The target was the chemotaxis protein CheX from Brevundimonas.

Target sequence: MSVELRLGSVLDIHAAEPLRVQLLALRGQSVVVDGSGVERLGGLCLQVLMSAQKTWASDGHSLVIEGVSRDFADQWNAFGAAGLAHPQGEAA

Starting minibinder sequence: GKKMSKKLKELVKEFIKKFKNDPDFGFYAYLIANALKNGLYENAKDWIEVLIKEPSLSAIDSSVGHLEVIMDVDPEEMKKTLEELIKQ

Computed backbone of the complex, before any changes:
């Protein structure tokens, strides 16, 4: 069974540690991350999310970001991260 | 477009100096270069400051591990790209 984690609207450097703590508390379970409310994506939170995707896959569990807002997708793509990983967990 | 601040240019220079031999340099440089090209200056600046000042926090030992996906990225090419971007 998967659990849901809802992202806040501003994922700046101040959100990174709370996000990391939330993710680590869910480690060992498949997770659905809801990114539909995201307005700003900073590099540190991007790094946390990409690392979590890799960590969960290495654990044998899924971590997927569903409900991706336009702002979230635009900023993910503007970092060039789509060339490395999609929010949904597949390479572009 | 928007103009890159002098402080951000200095941070990028410091990042290159500190991380040029880091096995994850290509990954960081690729994302930073794209952010700079697309005008995400504030989104990148705070991240670069964390990378430089508190690298153990940015590495986040359990969730930020080394990302092997950057194996196709040439670190020397990324270094040159960053250097060109900050000349502006």

Every structure and outcome described here was predicted by computation, and none was measured experimentally.

In the first step, the binder variant with glutamate 68 to glutamine was predicted to perform far worse than the starting design. Glu68, in a loop, had only grazed the target's Lys54, and the variant could not be placed reliably. Loss of a charge attraction may have contributed. The starting sequence remained the working design.

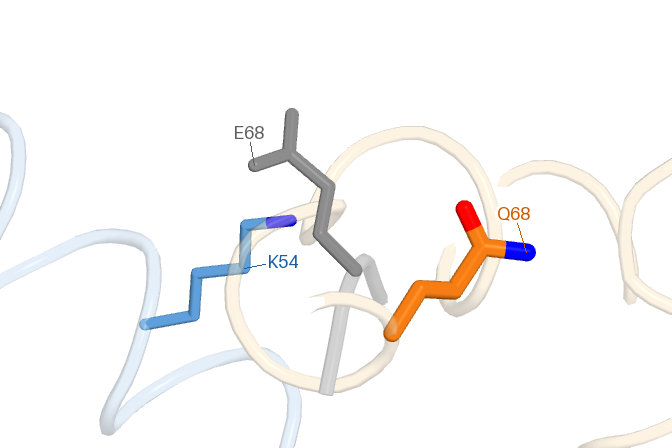
Glutamate 68 (gray) to glutamine (orange), overlaid on the earlier pose, with target Lys54 in blue. Dashes in these pictures mark polar contacts in a single prediction; some don't hold up in repeat predictions, and the text doesn't count them.

Leucine 31 to valine was evaluated next and gave a far looser predicted binder. Leu31, in helix 2, had rested against the target's Ala81. No dependable pose emerged with valine, which has less reach and suits a helix less well.

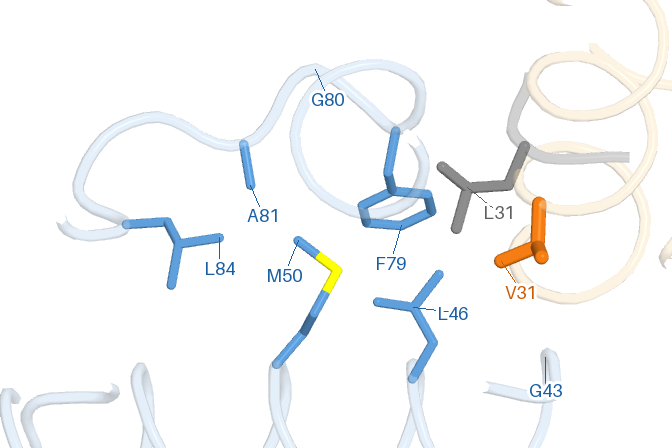
Leucine 31 to valine, with target residues including Leu46, Phe79 and Ala81.

Tryptophan 47 to tyrosine was highly unfavorable for predicted binding. From helix 3, Trp47 had packed against the target's Gly43, Leu44, Gln47 and Phe79 and hydrogen-bonded to Gln47. The variant's placement was uncertain, suggesting that the smaller ring could not reproduce the indole's combination of broad surface and well-positioned donor.

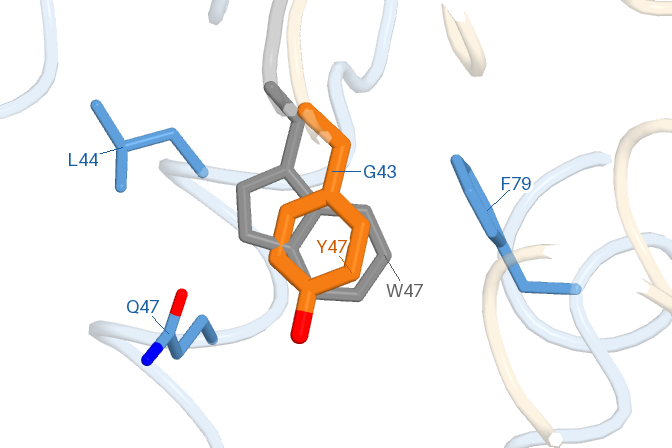
Tryptophan 47 to tyrosine on the earlier pose, with target Gly43, Leu44, Gln47 and Phe79.

Asparagine 38 to tyrosine amounted to a large predicted setback. Asn38, in helix 2, had touched the target's Ala78 and hydrogen-bonded to its backbone. Tyrosine was probably too long to keep that bond, and no clear binding mode remained.

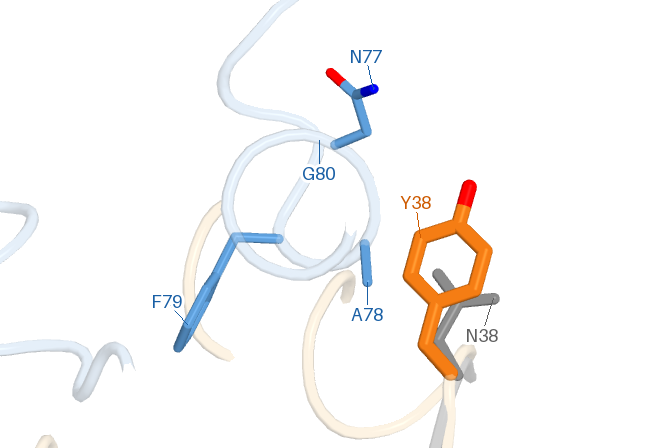
Asparagine 38 to tyrosine on the earlier pose, with target Asn77 through Gly80.

With tyrosine 28 to histidine, the modelled complex weakened sharply. Tyr28, in helix 2, had made only marginal contact with the target's Gln47, too little to explain why the variant lacked a reliable pose.

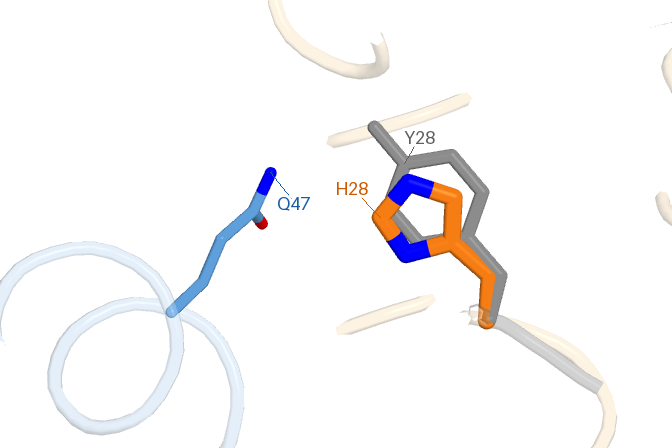
Tyrosine 28 to histidine on the earlier pose, with target Gln47.

The isoleucine 70 to leucine variant was predicted to perform far worse than the working design. Ile70, in a loop, had leaned on the target's Leu84. Leucine is similar in size and hydrophobicity yet gave no settled pose, so side-chain shape may have mattered.

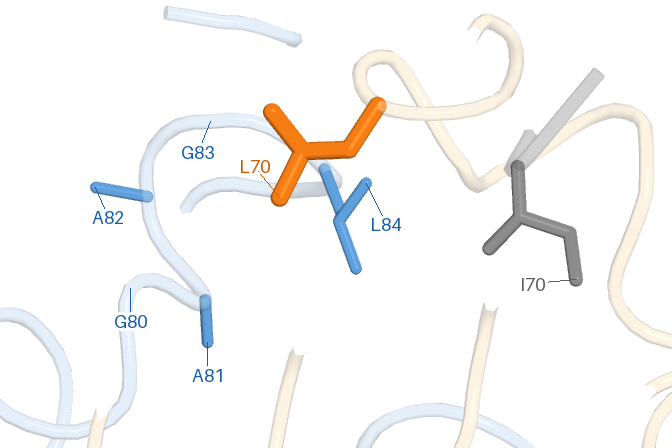
Isoleucine 70 to leucine on the earlier pose, with target Gly80 through Leu84.

Evaluation of aspartate 61 to tyrosine yielded a tighter predicted binder. Asp61, in helix 4, had made no lasting contact, whereas Tyr61 packed against the target's Ala16, Glu17, Arg20, Leu44 and Val48. The ring probably covered nonpolar surface beyond aspartate's reach, and removing a negative charge near Glu17 may also have helped. The mutation entered the working design.

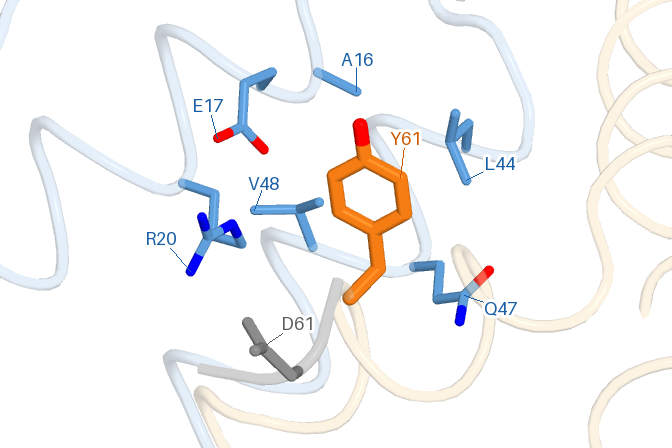
Aspartate 61 to tyrosine, with the old binder overlaid on the new pose, among target Ala16, Glu17, Arg20, Leu44, Gln47 and Val48.

Phenylalanine 27 to histidine was strongly unfavorable for computed binding. Phe27, in helix 2, had lain against the target's Gln47 and Met50 in the working design. The variant could not be positioned with confidence, perhaps because a polar ring was a poor partner for methionine.

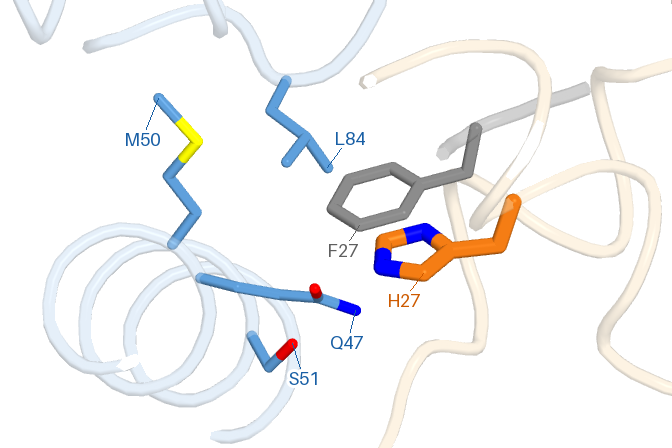
Phenylalanine 27 to histidine, with target Gln47, Met50, Ser51 and Leu84.

Leucine 67 to histidine was a predicted setback. Leu67, in a loop, had contacted the target's Gln47 and Ser51, while His67 met Thr55 and Ser58 instead. The binder's Asn43 also gained contact with target Gly42 and traded its backbone-to-backbone hydrogen bond with Gly43 for another bond to that backbone. Histidine may therefore have nudged the binder into a less favorable fit, and it was not kept.

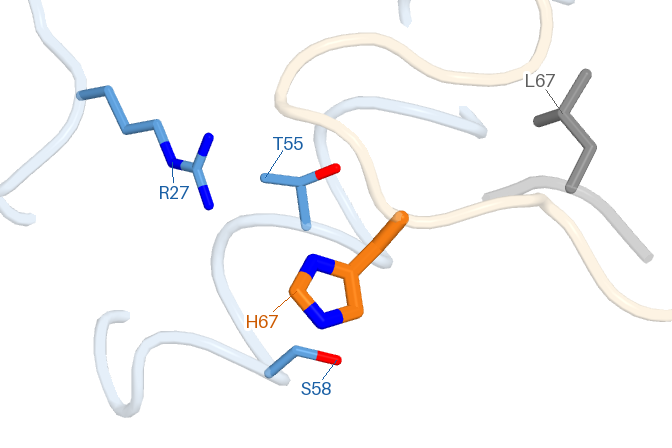
Leucine 67 to histidine, with the old binder overlaid on the new pose, beside target Arg27, Thr55 and Ser58.

Owing to tyrosine 61 to isoleucine, the predicted complex weakened greatly. Tyr61 had bridged the target's Ala16, Glu17 and Arg20 to its Leu44 and Val48. The shorter, branched isoleucine presumably could not span this patch, and the pose became uncertain.

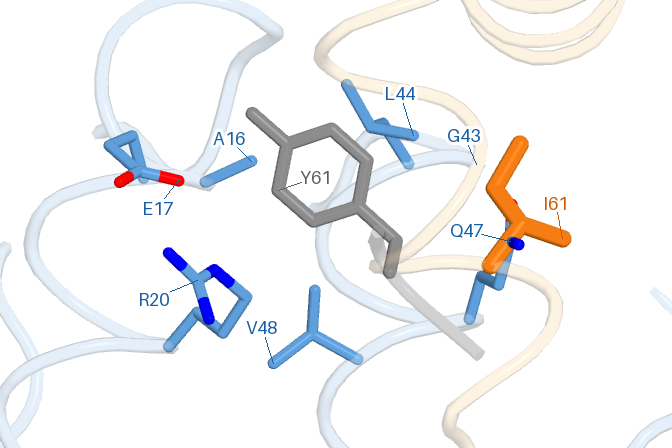
Tyrosine 61 to isoleucine on the earlier pose, with target residues including Glu17, Arg20 and Leu44.

The glycine 65 to proline variant fared far worse in the predictions. In the working design, the backbone of this loop glycine had hydrogen-bonded to the target's Thr55. Proline restricts backbone geometry and lacks an amide hydrogen, either of which could explain the absence of a convincing pose.

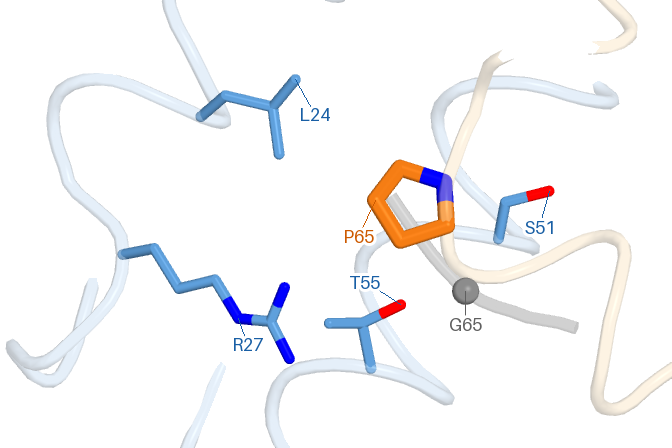
Glycine 65 to proline, with target Leu24, Arg27, Ser51 and Thr55.

The next step, leucine 67 to proline, gave a binder predicted to be about as tight as the working design. Packing against the target's Gln47 and Ser51 gave way to a glancing contact with Lys54. Leucine's contacts thus seemed dispensable, implying that histidine's penalty came from what it introduced. Leu67 was retained.

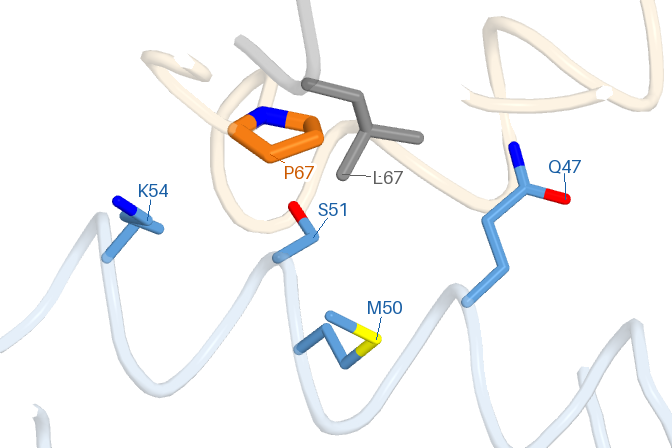
Leucine 67 to proline, with target Gln47, Met50, Ser51 and Lys54.

Tyrosine 61 to phenylalanine was very unfavorable for predicted binding. The mutation preserved the ring that had lain against the target around Arg20 and Leu44, yet no trustworthy pose resulted. The hydroxyl appeared to matter, although Tyr61 had shown no hydrogen bond to the target that would explain why.

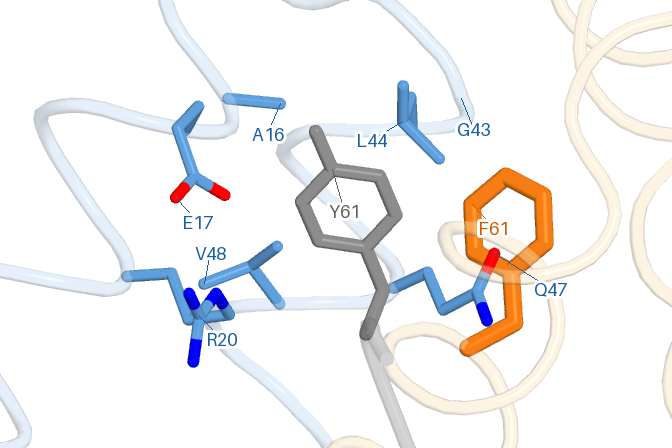
Tyrosine 61 to phenylalanine on the earlier pose, with target residues including Glu17, Arg20 and Leu44.

Leucine 40 to tyrosine proved a major computed setback. From its loop, Leu40 had nestled against the target's Ala78 and Phe79. The variant had no well-defined placement, possibly because the longer, rigid side chain crowded this patch.

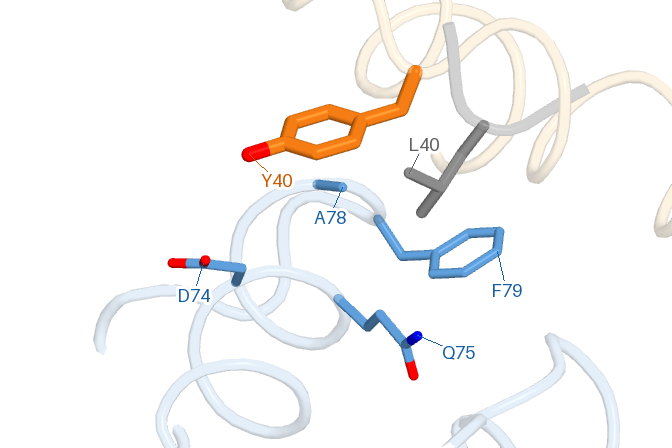
Leucine 40 to tyrosine, with target Asp74, Gln75, Ala78 and Phe79.

With alanine 35 to tryptophan, the modelled complex became much weaker. Ala35, in helix 2, had sat directly against the target's Phe79. A space suited to a methyl group probably could not hold an indole, and the binding mode was left unresolved.

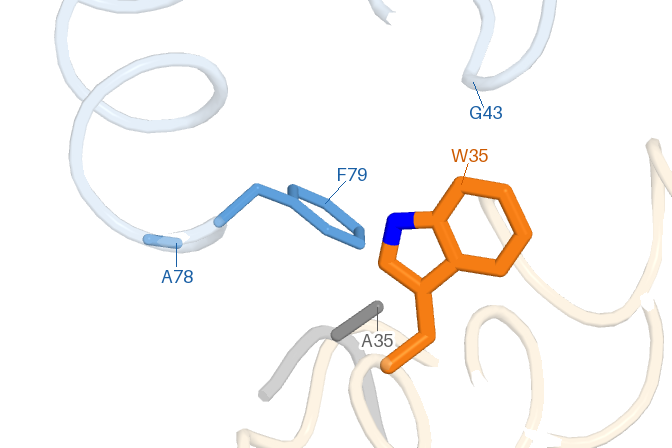
Alanine 35 to tryptophan, with target Gly43, Ala78 and Phe79.

The phenylalanine 27 to leucine variant was predicted to perform on par with the working design. Phe27 had packed against the target's Gln47 and Met50, whereas Leu27 merely brushed Met50. Together with the histidine result, this suggested that hydrophobicity mattered more here than an aromatic ring. Phe27 stayed in place.

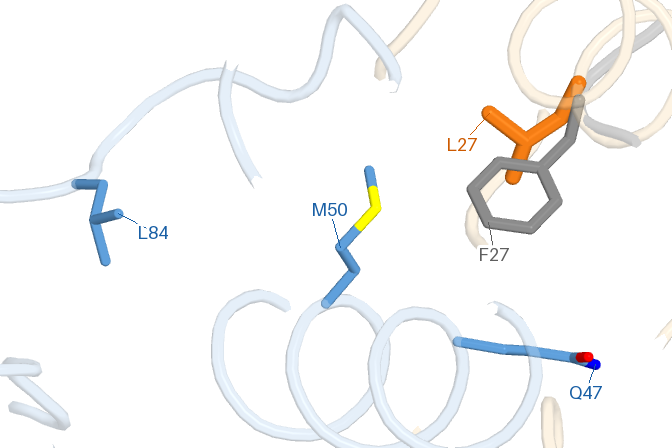
Phenylalanine 27 to leucine, with target Gln47, Met50 and Leu84.

Alanine 35 to serine, when evaluated, gave a much looser predicted binder. Alanine had abutted the target's Phe79, and with serine no reliable pose was found. Burying a hydroxyl against that ring was probably costly, so the position seemed to require a residue both small and nonpolar.

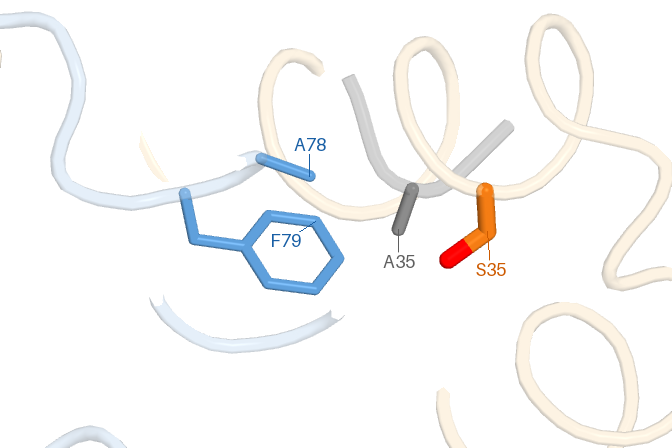
Alanine 35 to serine, with target Ala78 and Phe79.

Alanine 44 to isoleucine was favorable for predicted binding. Ala44, in helix 3, had lacked any consistent contact, but Ile44 reached the target's Phe79, probably filling space beside the ring. Elsewhere, binder Leu31 and Ile70 gained packing against target Leu46 and Met50, respectively, and binder Asn34 hydrogen-bonded to the Phe79 backbone. In exchange, binder Tyr30, Asn34 and Trp47 lost their respective packing against target Leu84, Gly80 and Phe79. The mutation was carried forward.

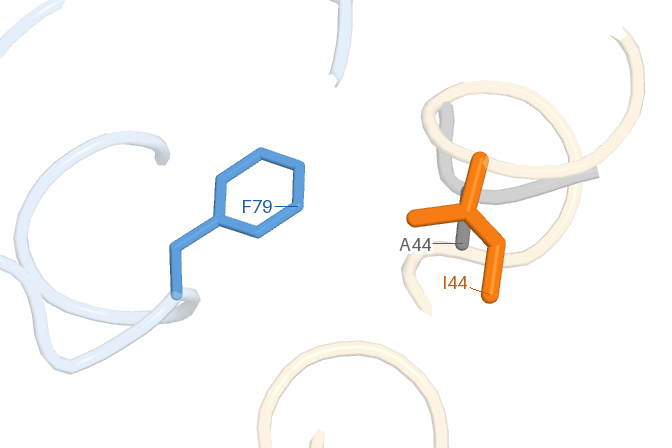
Alanine 44 to isoleucine, with target Phe79.

The best design of the series combined aspartate 61 to tyrosine with alanine 44 to isoleucine. It ranked far above the start, and its interface was predicted with confidence.

Final sequence: GKKMSKKLKELVKEFIKKFKNDPDFGFYAYLIANALKNGLYENIKDWIEVLIKEPSLSAIYSSVGHLEVIMDVDPEEMKKTLEELIKQ

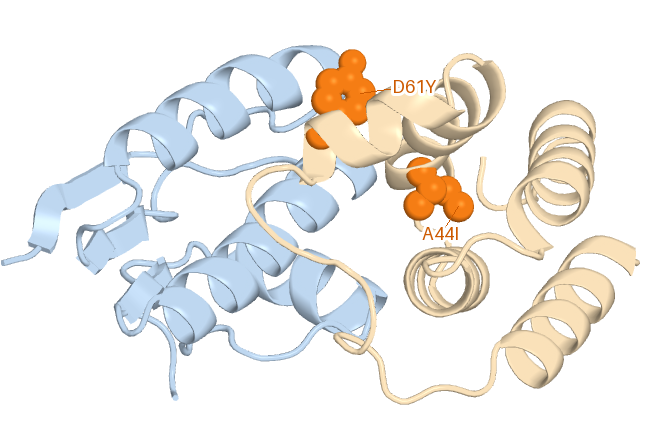
The whole final complex, with the target in pale blue, the binder in pale orange and side chains that differ from the start as orange spheres.

Overall, the predictions favored a binder that surrounded the target's Phe79 with closely fitted nonpolar side chains: leucine at 31 and 40, alanine at 35 and isoleucine at 44. Around this patch, binder Tyr30, Asn34, Asn38 and Asn43 hydrogen-bonded to the target's backbone, although only Asn38 among them was varied. The target's Leu44 and Gln47 formed another focus, where binder Trp47 and Tyr61 covered Leu44, and binder Tyr28, Trp47, Ser62 and the Ser58 backbone hydrogen-bonded to Gln47. Tyrosine was preferred at 61 over aspartate, isoleucine and even phenylalanine.

The predictions also favored a hydrophobic residue at binder position 27 and the retention of Gly65, Glu68 and Ile70 in the loop, while position 67 accepted leucine or proline. They disfavored bulky aromatics at 35, 38 and 40, serine at 35, smaller replacements for Leu31 and Trp47, proline at 65, and histidine at 27, 28 or 67.